Fitting a nanobody to a bacterial dUTPase

How does a binder hold a surface where oily side chains sit among charges of both signs and exposed backbone? Covering the oily parts is favorable, but each polar group covered along with them gives up its water and needs a new partner. That is the problem at this site on deoxyuridine 5'-triphosphate nucleotidohydrolase from Rhizobium rhizogenes. The binder is a 123-residue nanobody, whose binding loops are CDR1, CDR2 and CDR3. Every structure and binding change here is a computational prediction, not an observation.

The target sequence is: MTIHTDTRPTLNLIRLAHGRGLDLPAYETKGAAGMDLRAAIEDGTTLTLAPGKRALVPSGFIFEIPEGFEAQIRPRSGLAFKNGITCLNSPGTVDSDYRGEVKVLLINHGDEPFEITRGMRIAQVVIAPVTQVRVAEITEVSDTARGAGGFGSTGV

The starting nanobody is: EVQLVESGGGVVQPGRSLRLSCAASGFTFSEATMHWVRQAPGKGLEWIGNIYDDGITIYNPSLKSLVTISRDDSTNTLYLQMNSLRAEDTAIYYCAREALYFSDDNPSLYDYWGKGTLVTVSS

Computed backbone of the complex, before any changes:
């Protein structure tokens, strides 16, 4: 018998009234890294996102993100590949102490208008641990074998 | 036609409390996210806070201890309760409706504004 302890942190969500009837974000497969976010615009409305234009689209949810984590708002690969739709600020960081509605900042890098309707999956959210550092200013850095040799300087 | 009408402003003494009202019409108030914003003389706009359609409130951290936002969906009325008023709270106070989405064609976070009500805190 194999015992598996679930140690996953909990993401608490509050559904806003304009999010009524939308599915909760969920992992669609066992190996999924992200959950889809849906557009919580008014039913029967179409938001047309013209080439080169951006929109900030409501998700219909407030996230209570556990301390020590962030939510990252990232593009859906299908929308990026097929339509050129991405998140302008990807990954959009949502801090664990943010208590407003999660909104998705989309931009159309494609060459055709893109139509957004209620319930459309417009982004994905990834919950990731964060490390907050103490910042210290120094005048000299330690030596390393790499030195200042970034950008492929150590090989092919 | 969307209309937002603030009321309850006037002259008050420092340390007193004041409640402002915003009467809303021309839209489904119960489904809207509403904001209070103020502008002191010679200053820019300062966000006070919002209230979501389910009643959840978020406040400007610098004002959180001094203000309470509430709504009455049965009367389509938004409220701002202000306590322990100071001279620096002298401002025009506006209610505003949050736009459902922000885009290059609709660049304001607020799609409708009231005309404001003046609050003067003076001894």
């Amino acid at each position: 018998m194999t015992i598996h302890t679930d140690t996953r942190p909990t993401l608490n969500l509050i559904r806003l009234a304009h999010g009524r009837g939308l599915d909760l974000p969920a992992y669609e497969t066992k190996g999924a890294a992200g959950m889809d976010l849906r557009a919580a615009i008014e039913d029967g409305t179409t938001l047309t996102l013209a080439p080169g234009k951006r929109a900030l689209v409501p998700s219909g949810f407030i996230f209570e993100i556990p301390e020590g984590f962030e939510a990252q708002i990232r593009p859906r690969s299908g929308l990026a590949f097929k339509n050129g739709i991405t998140c302008l600020n990807s990954p959009g960081t949502v801090d664990s102490d943010y208590r407003g509605e999660v909104k998705v900042l989309l931009i159309n890098h494609g060459d055709e208008p893109f139509e957004i309707t209620r319930g459309m999956r417009i982004a994905q959210v990834v919950i990731a641990p964060v490390t907050q550092v103490r910042v210290a200013e120094i005048t000299e850095v330690s030596d390393t074998a790499r030195g200042a040799g970034g950008f492929g300087s150590t090989g092919v | 036609e969307v209309q937002l009408v603030e009321s309850g402003g006037g002259v008050v003494q420092p340390g007193r409390s004041l409640r402002l009202s915003c009467a809303a019409s021309g839209f489904t108030f119960s489904e809207a996210t509403m904001h209070w914003v103020r502008q002191a003389p010679g200053k820019g706009l300062e966000w006070i806070g919002n209230i979501y359609d389910d009643g959840i409130t978020i406040y400007n951290p610098s004002l959180k201890s001094l203000v309470t936002i509430s709504r009455d969906d049965s009367t389509n009325t938004l409220y701002l309760q202000m306590n322990s008023l100071r001279a620096e709270d002298t401002a025009i106070y506006y209610c505003a409706r949050e736009a459902l989405y922000f885009s290059d064609d609709n660049p304001s976070l607020y799609d409708y504004w009231g005309k404001g009500t003046l609050v003067t805190v003076s001894s």

Residues are numbered sequentially along each chain, not by an antibody scheme. All changes are in the binder, and each variant is made from and compared with the incumbent, the best design so far.

Does changing Asp104 to Tyr in CDR3 make the binder stickier? No, it is predicted to be less sticky. Aspartate lies against the target's Lys53 and Arg54, hydrogen bonding to the Arg54 backbone and forming a salt bridge with its side chain. Tyrosine gives no reliable bound structure, so we can only infer that a bulky ring suits this basic patch poorly. Asp104 stays.

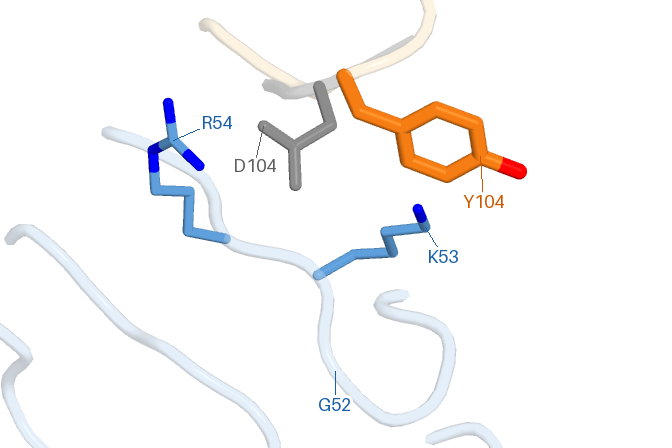
Asp104 to Tyr, with the old side chain gray, the new one orange, and the target's Gly52, Lys53 and Arg54 blue. These views use one predicted model apiece and draw its polar contacts as dashes; the text counts only contacts that most of the models share.

How does the variant with Leu100 to Ile in CDR3 compare with the incumbent? It is predicted to bind about as well. Leucine only grazes the target's Glu42 and Pro58, while its isomer rests against Ile41. Moving this small contact brings no evident benefit, and leucine stays.

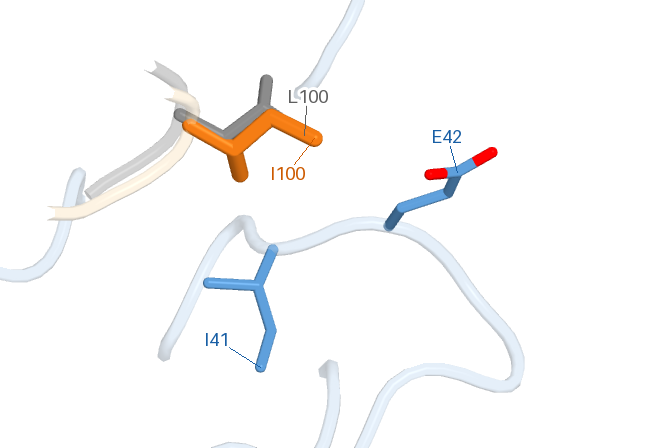
Leu100 to Ile, with the target's Ile41 and Glu42.

Is it true that Tyr101 to Phe in CDR3 costs some binding? True, predicted binding falls. Both rings touch the target's Leu47, so the contacts do not explain why removing the hydroxyl matters. Tyrosine is kept.

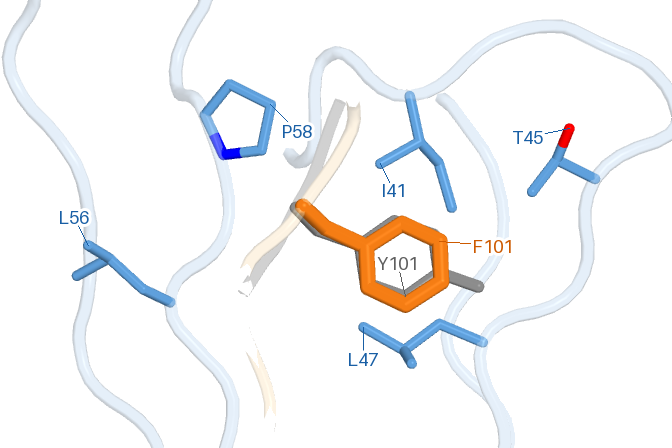
Tyr101 to Phe, with the target's Ile41, Thr45, Leu47, Leu56 and Pro58.

Does Leu100 to Tyr make the binder stickier? No, it is modelled as about equally sticky. The larger ring settles against the target's Glu42, which leucine only brushes. This position seems to accept several shapes without rewarding them, and the incumbent stands.

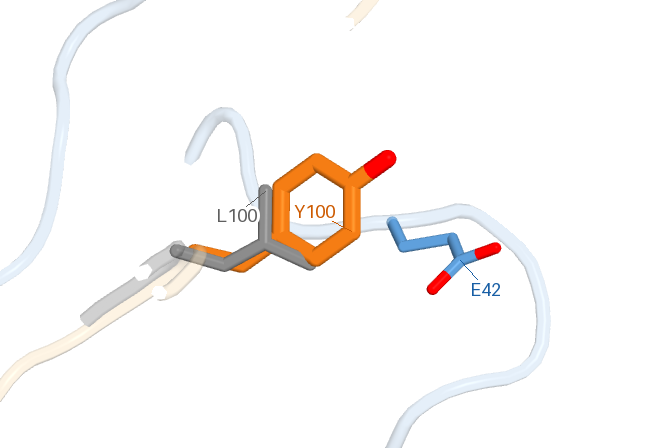
Leu100 to Tyr, with the target's Glu42.

How does the binder fare with Tyr52 to Asn in CDR2? It is predicted to bind far more weakly. Tyrosine nestles among the target's Leu16, Ile62, Gly100 and Glu101 and hydrogen bonds to the Glu101 backbone, serving oily and polar neighbors at once. The asparagine variant cannot be placed with confidence, probably because a short amide cannot fill the ring's space. Tyr52 remains.

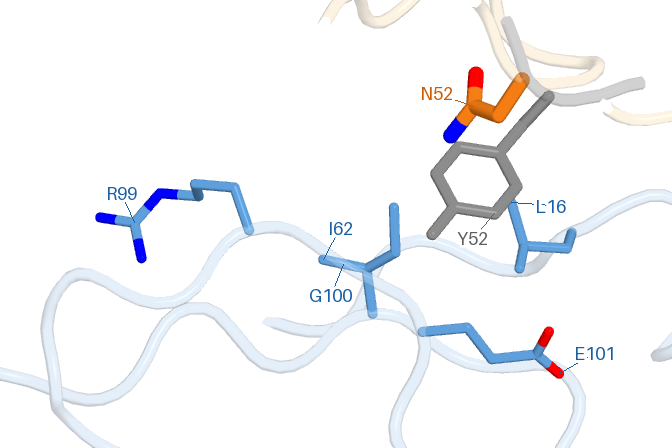
Tyr52 to Asn, with the target's Leu16, Ile62, Arg99, Gly100 and Glu101.

Would Asp53 to Ser in CDR2, together with Asp104 to Ser, cost binding? No, predicted binding is retained. Ser53 keeps a hydrogen bond to the target's Ala17 backbone but gives up those to His18. Ser104 keeps the bonds to the target's Arg54 backbone and loses the salt bridge, while the binder's Asp105 gains one with the target's Lys53. Backbone bonding may matter more than these charges, or the new bridge may compensate. Neither change is adopted.

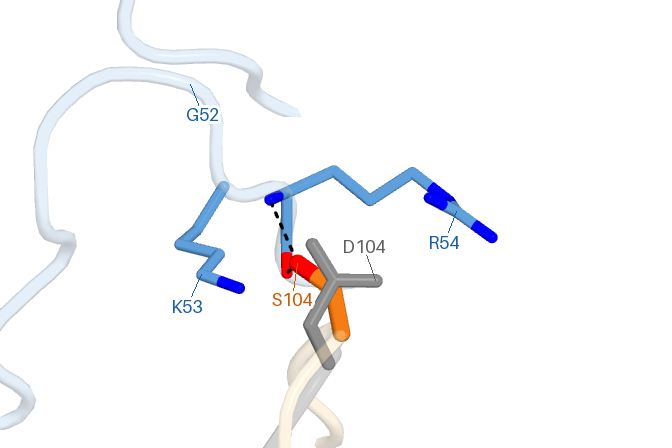
Asp104 to Ser, with the target's Gly52, Lys53 and Arg54.

Does Phe102 to Arg in CDR3 make the binder stickier? Yes, it is predicted to be stickier, and it becomes the incumbent. Either residue lies against the target's Leu56 and pairs with it backbone to backbone, a bond that needs no particular side chain. The binder's Leu100 now sits more closely on the target's Glu42, but arginine itself gains no contact that explains the result.

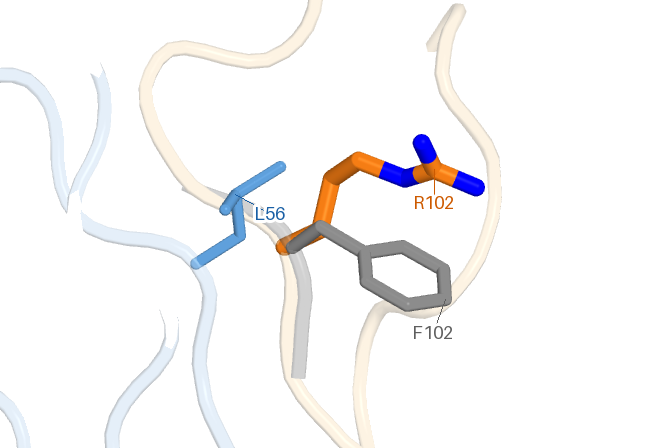
Phe102 to Arg, with the target's Leu56.

How does Ile58 to Asn in CDR2 compare with this incumbent? It is predicted to bind far more tightly, and it is carried forward. Isoleucine simply leans on the target's Arg99, whereas asparagine keeps that contact and hydrogen bonds to the Arg99 backbone. Giving a backbone group a polar partner plausibly accounts for the gain. Elsewhere, the binder's Glu31 meets the target's Ala17, and the binder's Asp53 loses its bonds to the target's His18.

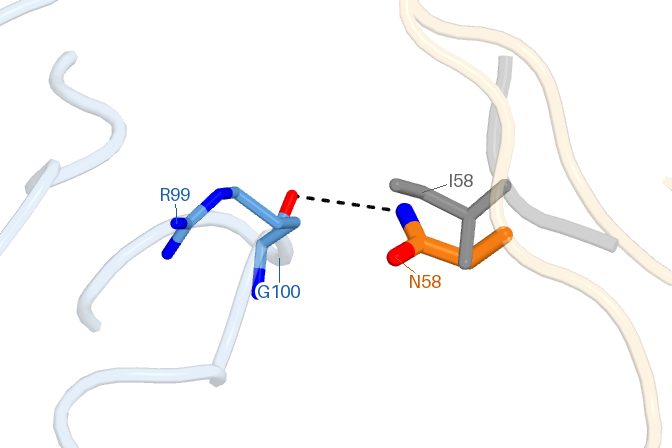
Ile58 to Asn, with the target's Arg99 and Gly100.

Is it true that Asp53 to Ser alone costs binding? False, computed binding holds steady. Serine loses touch with the target's Leu16 but preserves the contact with Ala17 and the hydrogen bond to its backbone. The negative charge therefore seems dispensable, though with nothing gained Asp53 stays.

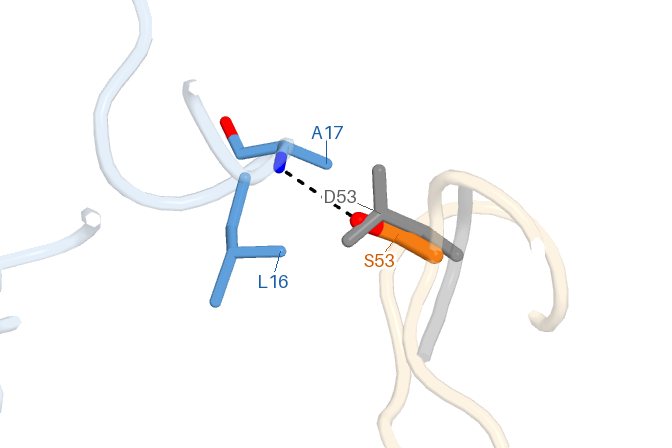
Asp53 to Ser, with the target's Leu16 and Ala17.

Do Asp53 to Tyr and Asn58 to Gln together make the binder stickier? No, it is predicted to be far less sticky, and both are dropped. The incumbent's short side chains bond to the target's backbone at Ala17 and Arg99, while the variant yields no trustworthy arrangement. Larger side chains may overshoot those partners, but the blame cannot be divided between the changes.

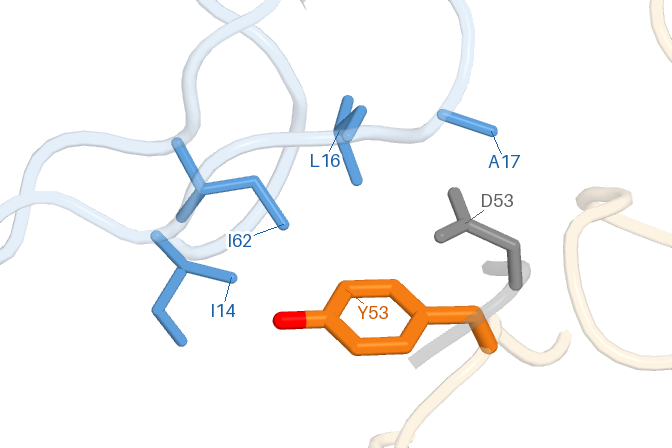
Asp53 to Tyr, with the target's Ile14, Leu16, Ala17 and Ile62.

How does a variant with Tyr52 to His and Arg102 to Leu bind? Far more weakly than the incumbent, by prediction. Histidine still touches the target's Leu16, Ile62 and Gly100 but loses Glu101 and its backbone hydrogen bond. Leu102 preserves the contacts with the target's Leu56, yet farther along CDR3, Ser103 leaves the target's Ala55 and Asp104 loses its bonds to the target's Arg54 backbone. Both loops suffer, so neither change can be singled out, and neither is kept.

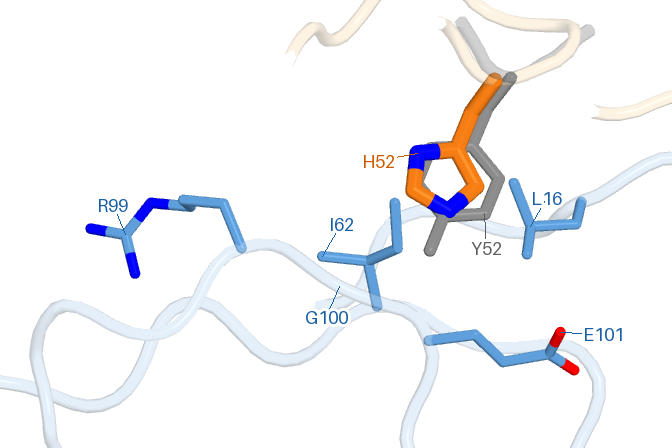
Tyr52 to His, with the target's Leu16, Ile62, Arg99, Gly100 and Glu101.

Would Asp54 to Val with Ile56 to Val, both in CDR2, cost binding? No, the pair gains predicted binding and joins the incumbent. Val54 rests on the target's Ile14, as aspartate did, while the shortened Val56 keeps the target's Ile62 and lets go of Ile14. An oily neighbor should suit Ile14 better than a carboxylate does, although this variant alone cannot assign the credit.

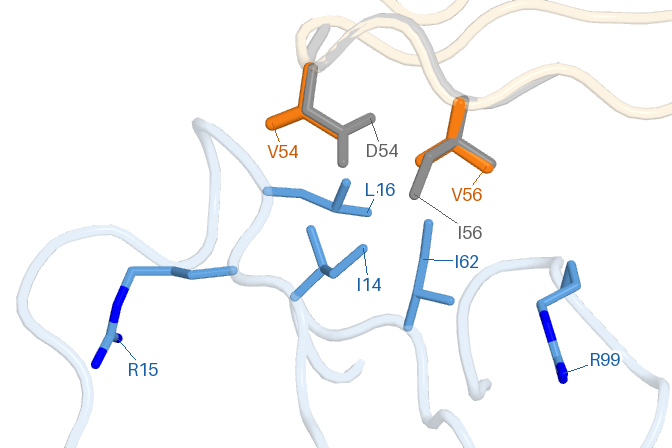
Asp54 to Val and Ile56 to Val, with the target's Ile14, Arg15, Leu16, Ile62 and Arg99.

Does returning Arg102 to Phe make the binder stickier? No, it is computed to be about equally sticky, so arginine stays. The contact and backbone pairing with the target's Leu56 are unchanged. Arginine's earlier advantage does not show here, suggesting that it depends on the rest of the design.

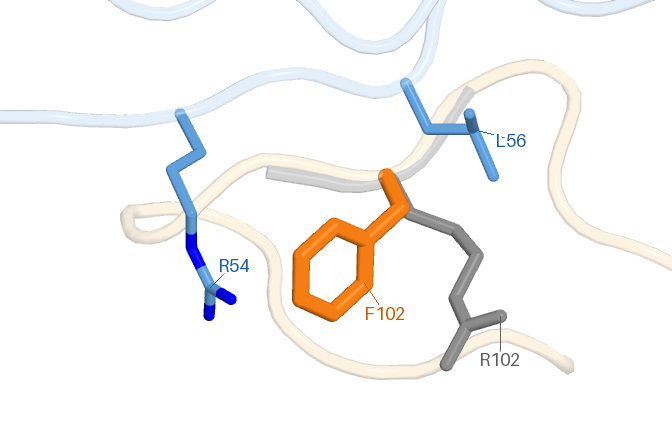
Arg102 to Phe, with the target's Arg54 and Leu56.

How does Tyr101 to Pro compare with the incumbent? It is predicted to bind more weakly and is set aside. Proline keeps the target's Ile41 and Leu47 and adds Pro58, and the binder's Arg102 gains a salt bridge to the target's Glu42. However, the binder's Leu100 comes away from the target's Ile41, Glu42 and Pro58. Proline's constrained backbone may reshape the loop at its neighbor's expense.

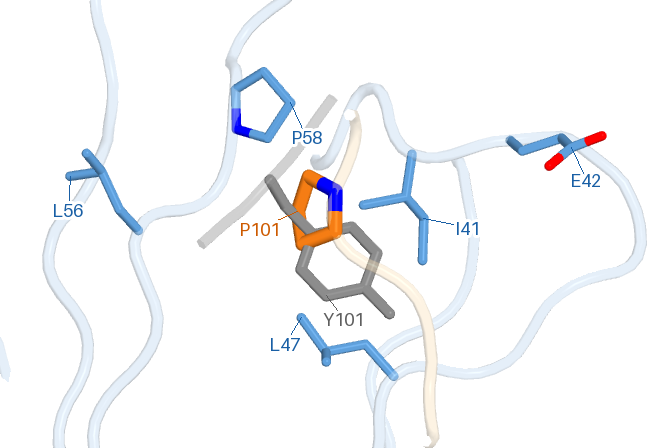
Tyr101 to Pro, with the target's Ile41, Glu42, Leu47, Leu56 and Pro58.

Is it true that returning Val56 to Ile costs binding? False, predicted binding is retained, and Val56 stays. Isoleucine holds the target's Ile62 and regains Ile14 to no clear effect. Since either residue serves here, the earlier paired gain most likely comes from Asp54 to Val.

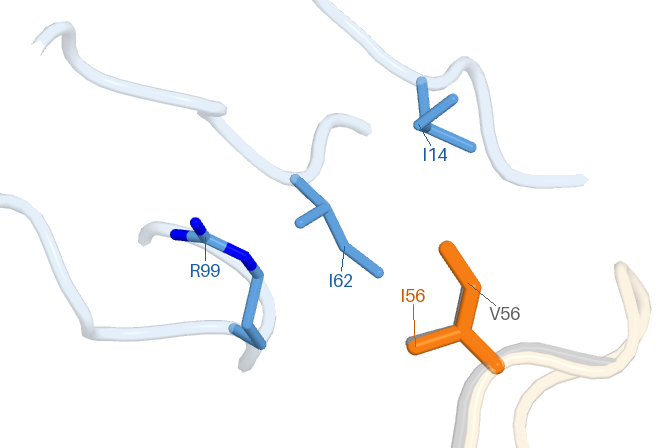
Val56 to Ile, with the target's Ile14, Ile62 and Arg99.

Does Glu31 to Asp in CDR1 make the binder stickier? No, the prediction is about the same. Both acids touch the target's Ala17 and form a salt bridge with Arg20, whose flexible side chain can presumably meet either length. Glu31 is kept.

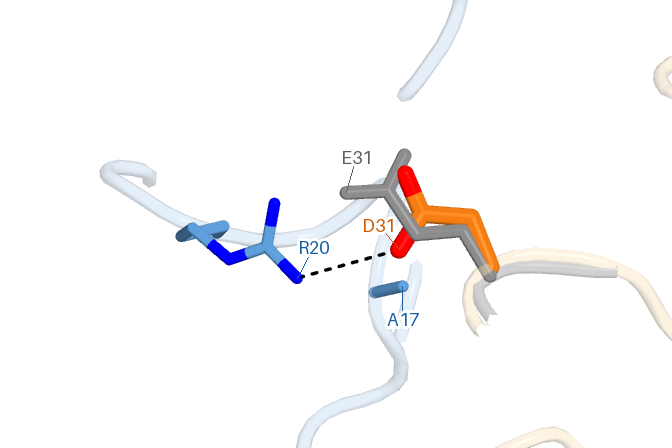
Glu31 to Asp, with the target's Ala17 and Arg20.

How does the binder fare with Asp53 to Met? It is predicted to bind more weakly, so aspartate remains. Methionine still touches the target's Leu16 and Ala17 but lacks the hydrogen bond to the Ala17 backbone. Serine keeps that bond and is tolerated, which points to the bond as this position's main job.

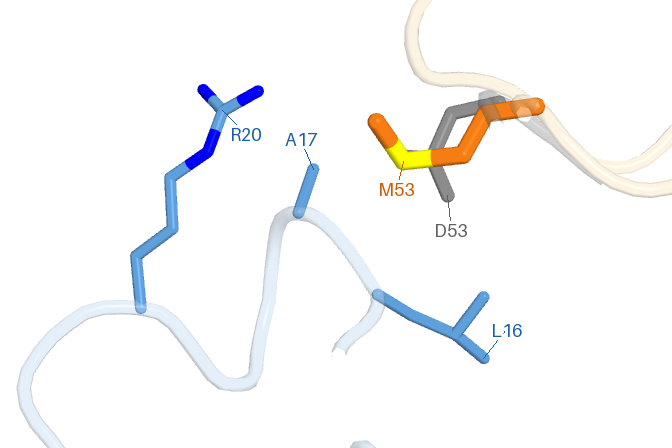
Asp53 to Met, with the target's Leu16, Ala17 and Arg20.

The best design overall carries Asp54 to Val, Ile56 to Val, Ile58 to Asn and Phe102 to Arg. It is predicted to bind far better than the start, and its interface is modelled with confidence.

Its sequence is: EVQLVESGGGVVQPGRSLRLSCAASGFTFSEATMHWVRQAPGKGLEWIGNIYDVGVTNYNPSLKSLVTISRDDSTNTLYLQMNSLRAEDTAIYYCAREALYRSDDNPSLYDYWGKGTLVTVSS

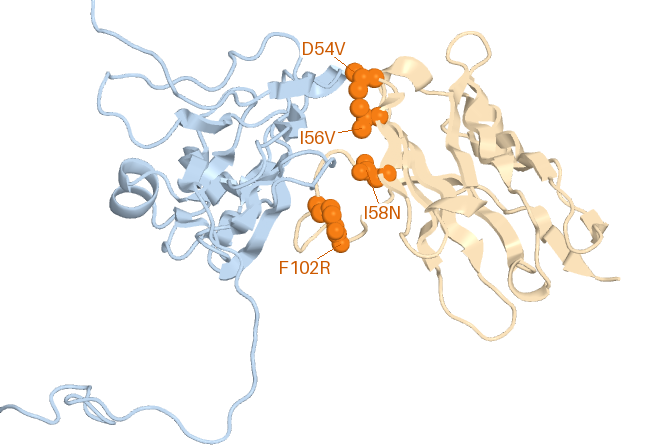
The final complex, with the target pale blue, the binder pale orange, and side chains that differ from the start as orange spheres.

What does this target want from a binder? In CDR2, the predictions favor polar partners for the target's backbone: Tyr52 for Glu101, with its ring against Leu16 and Ile62; a small Asp or Ser at 53 for Ala17; and Asn58 for Arg99. Between these they favor oily side chains, Val at 54 and Val or Ile at 56, over the target's Ile14 and Ile62.

In CDR3, they favor Tyr101 against the target's Ile41 and Leu47, and backbone pairing from binder positions 102 and 104 to the target's Leu56 and Arg54. Arg or Phe can serve at 102, and a small polar residue at 104. Position 100 accepts Leu, Ile or Tyr, and either acid works at 31 in CDR1. The predictions argue against shrinking Tyr52, replacing Tyr101 with Phe or Pro, and putting bulky residues at 53 or 104.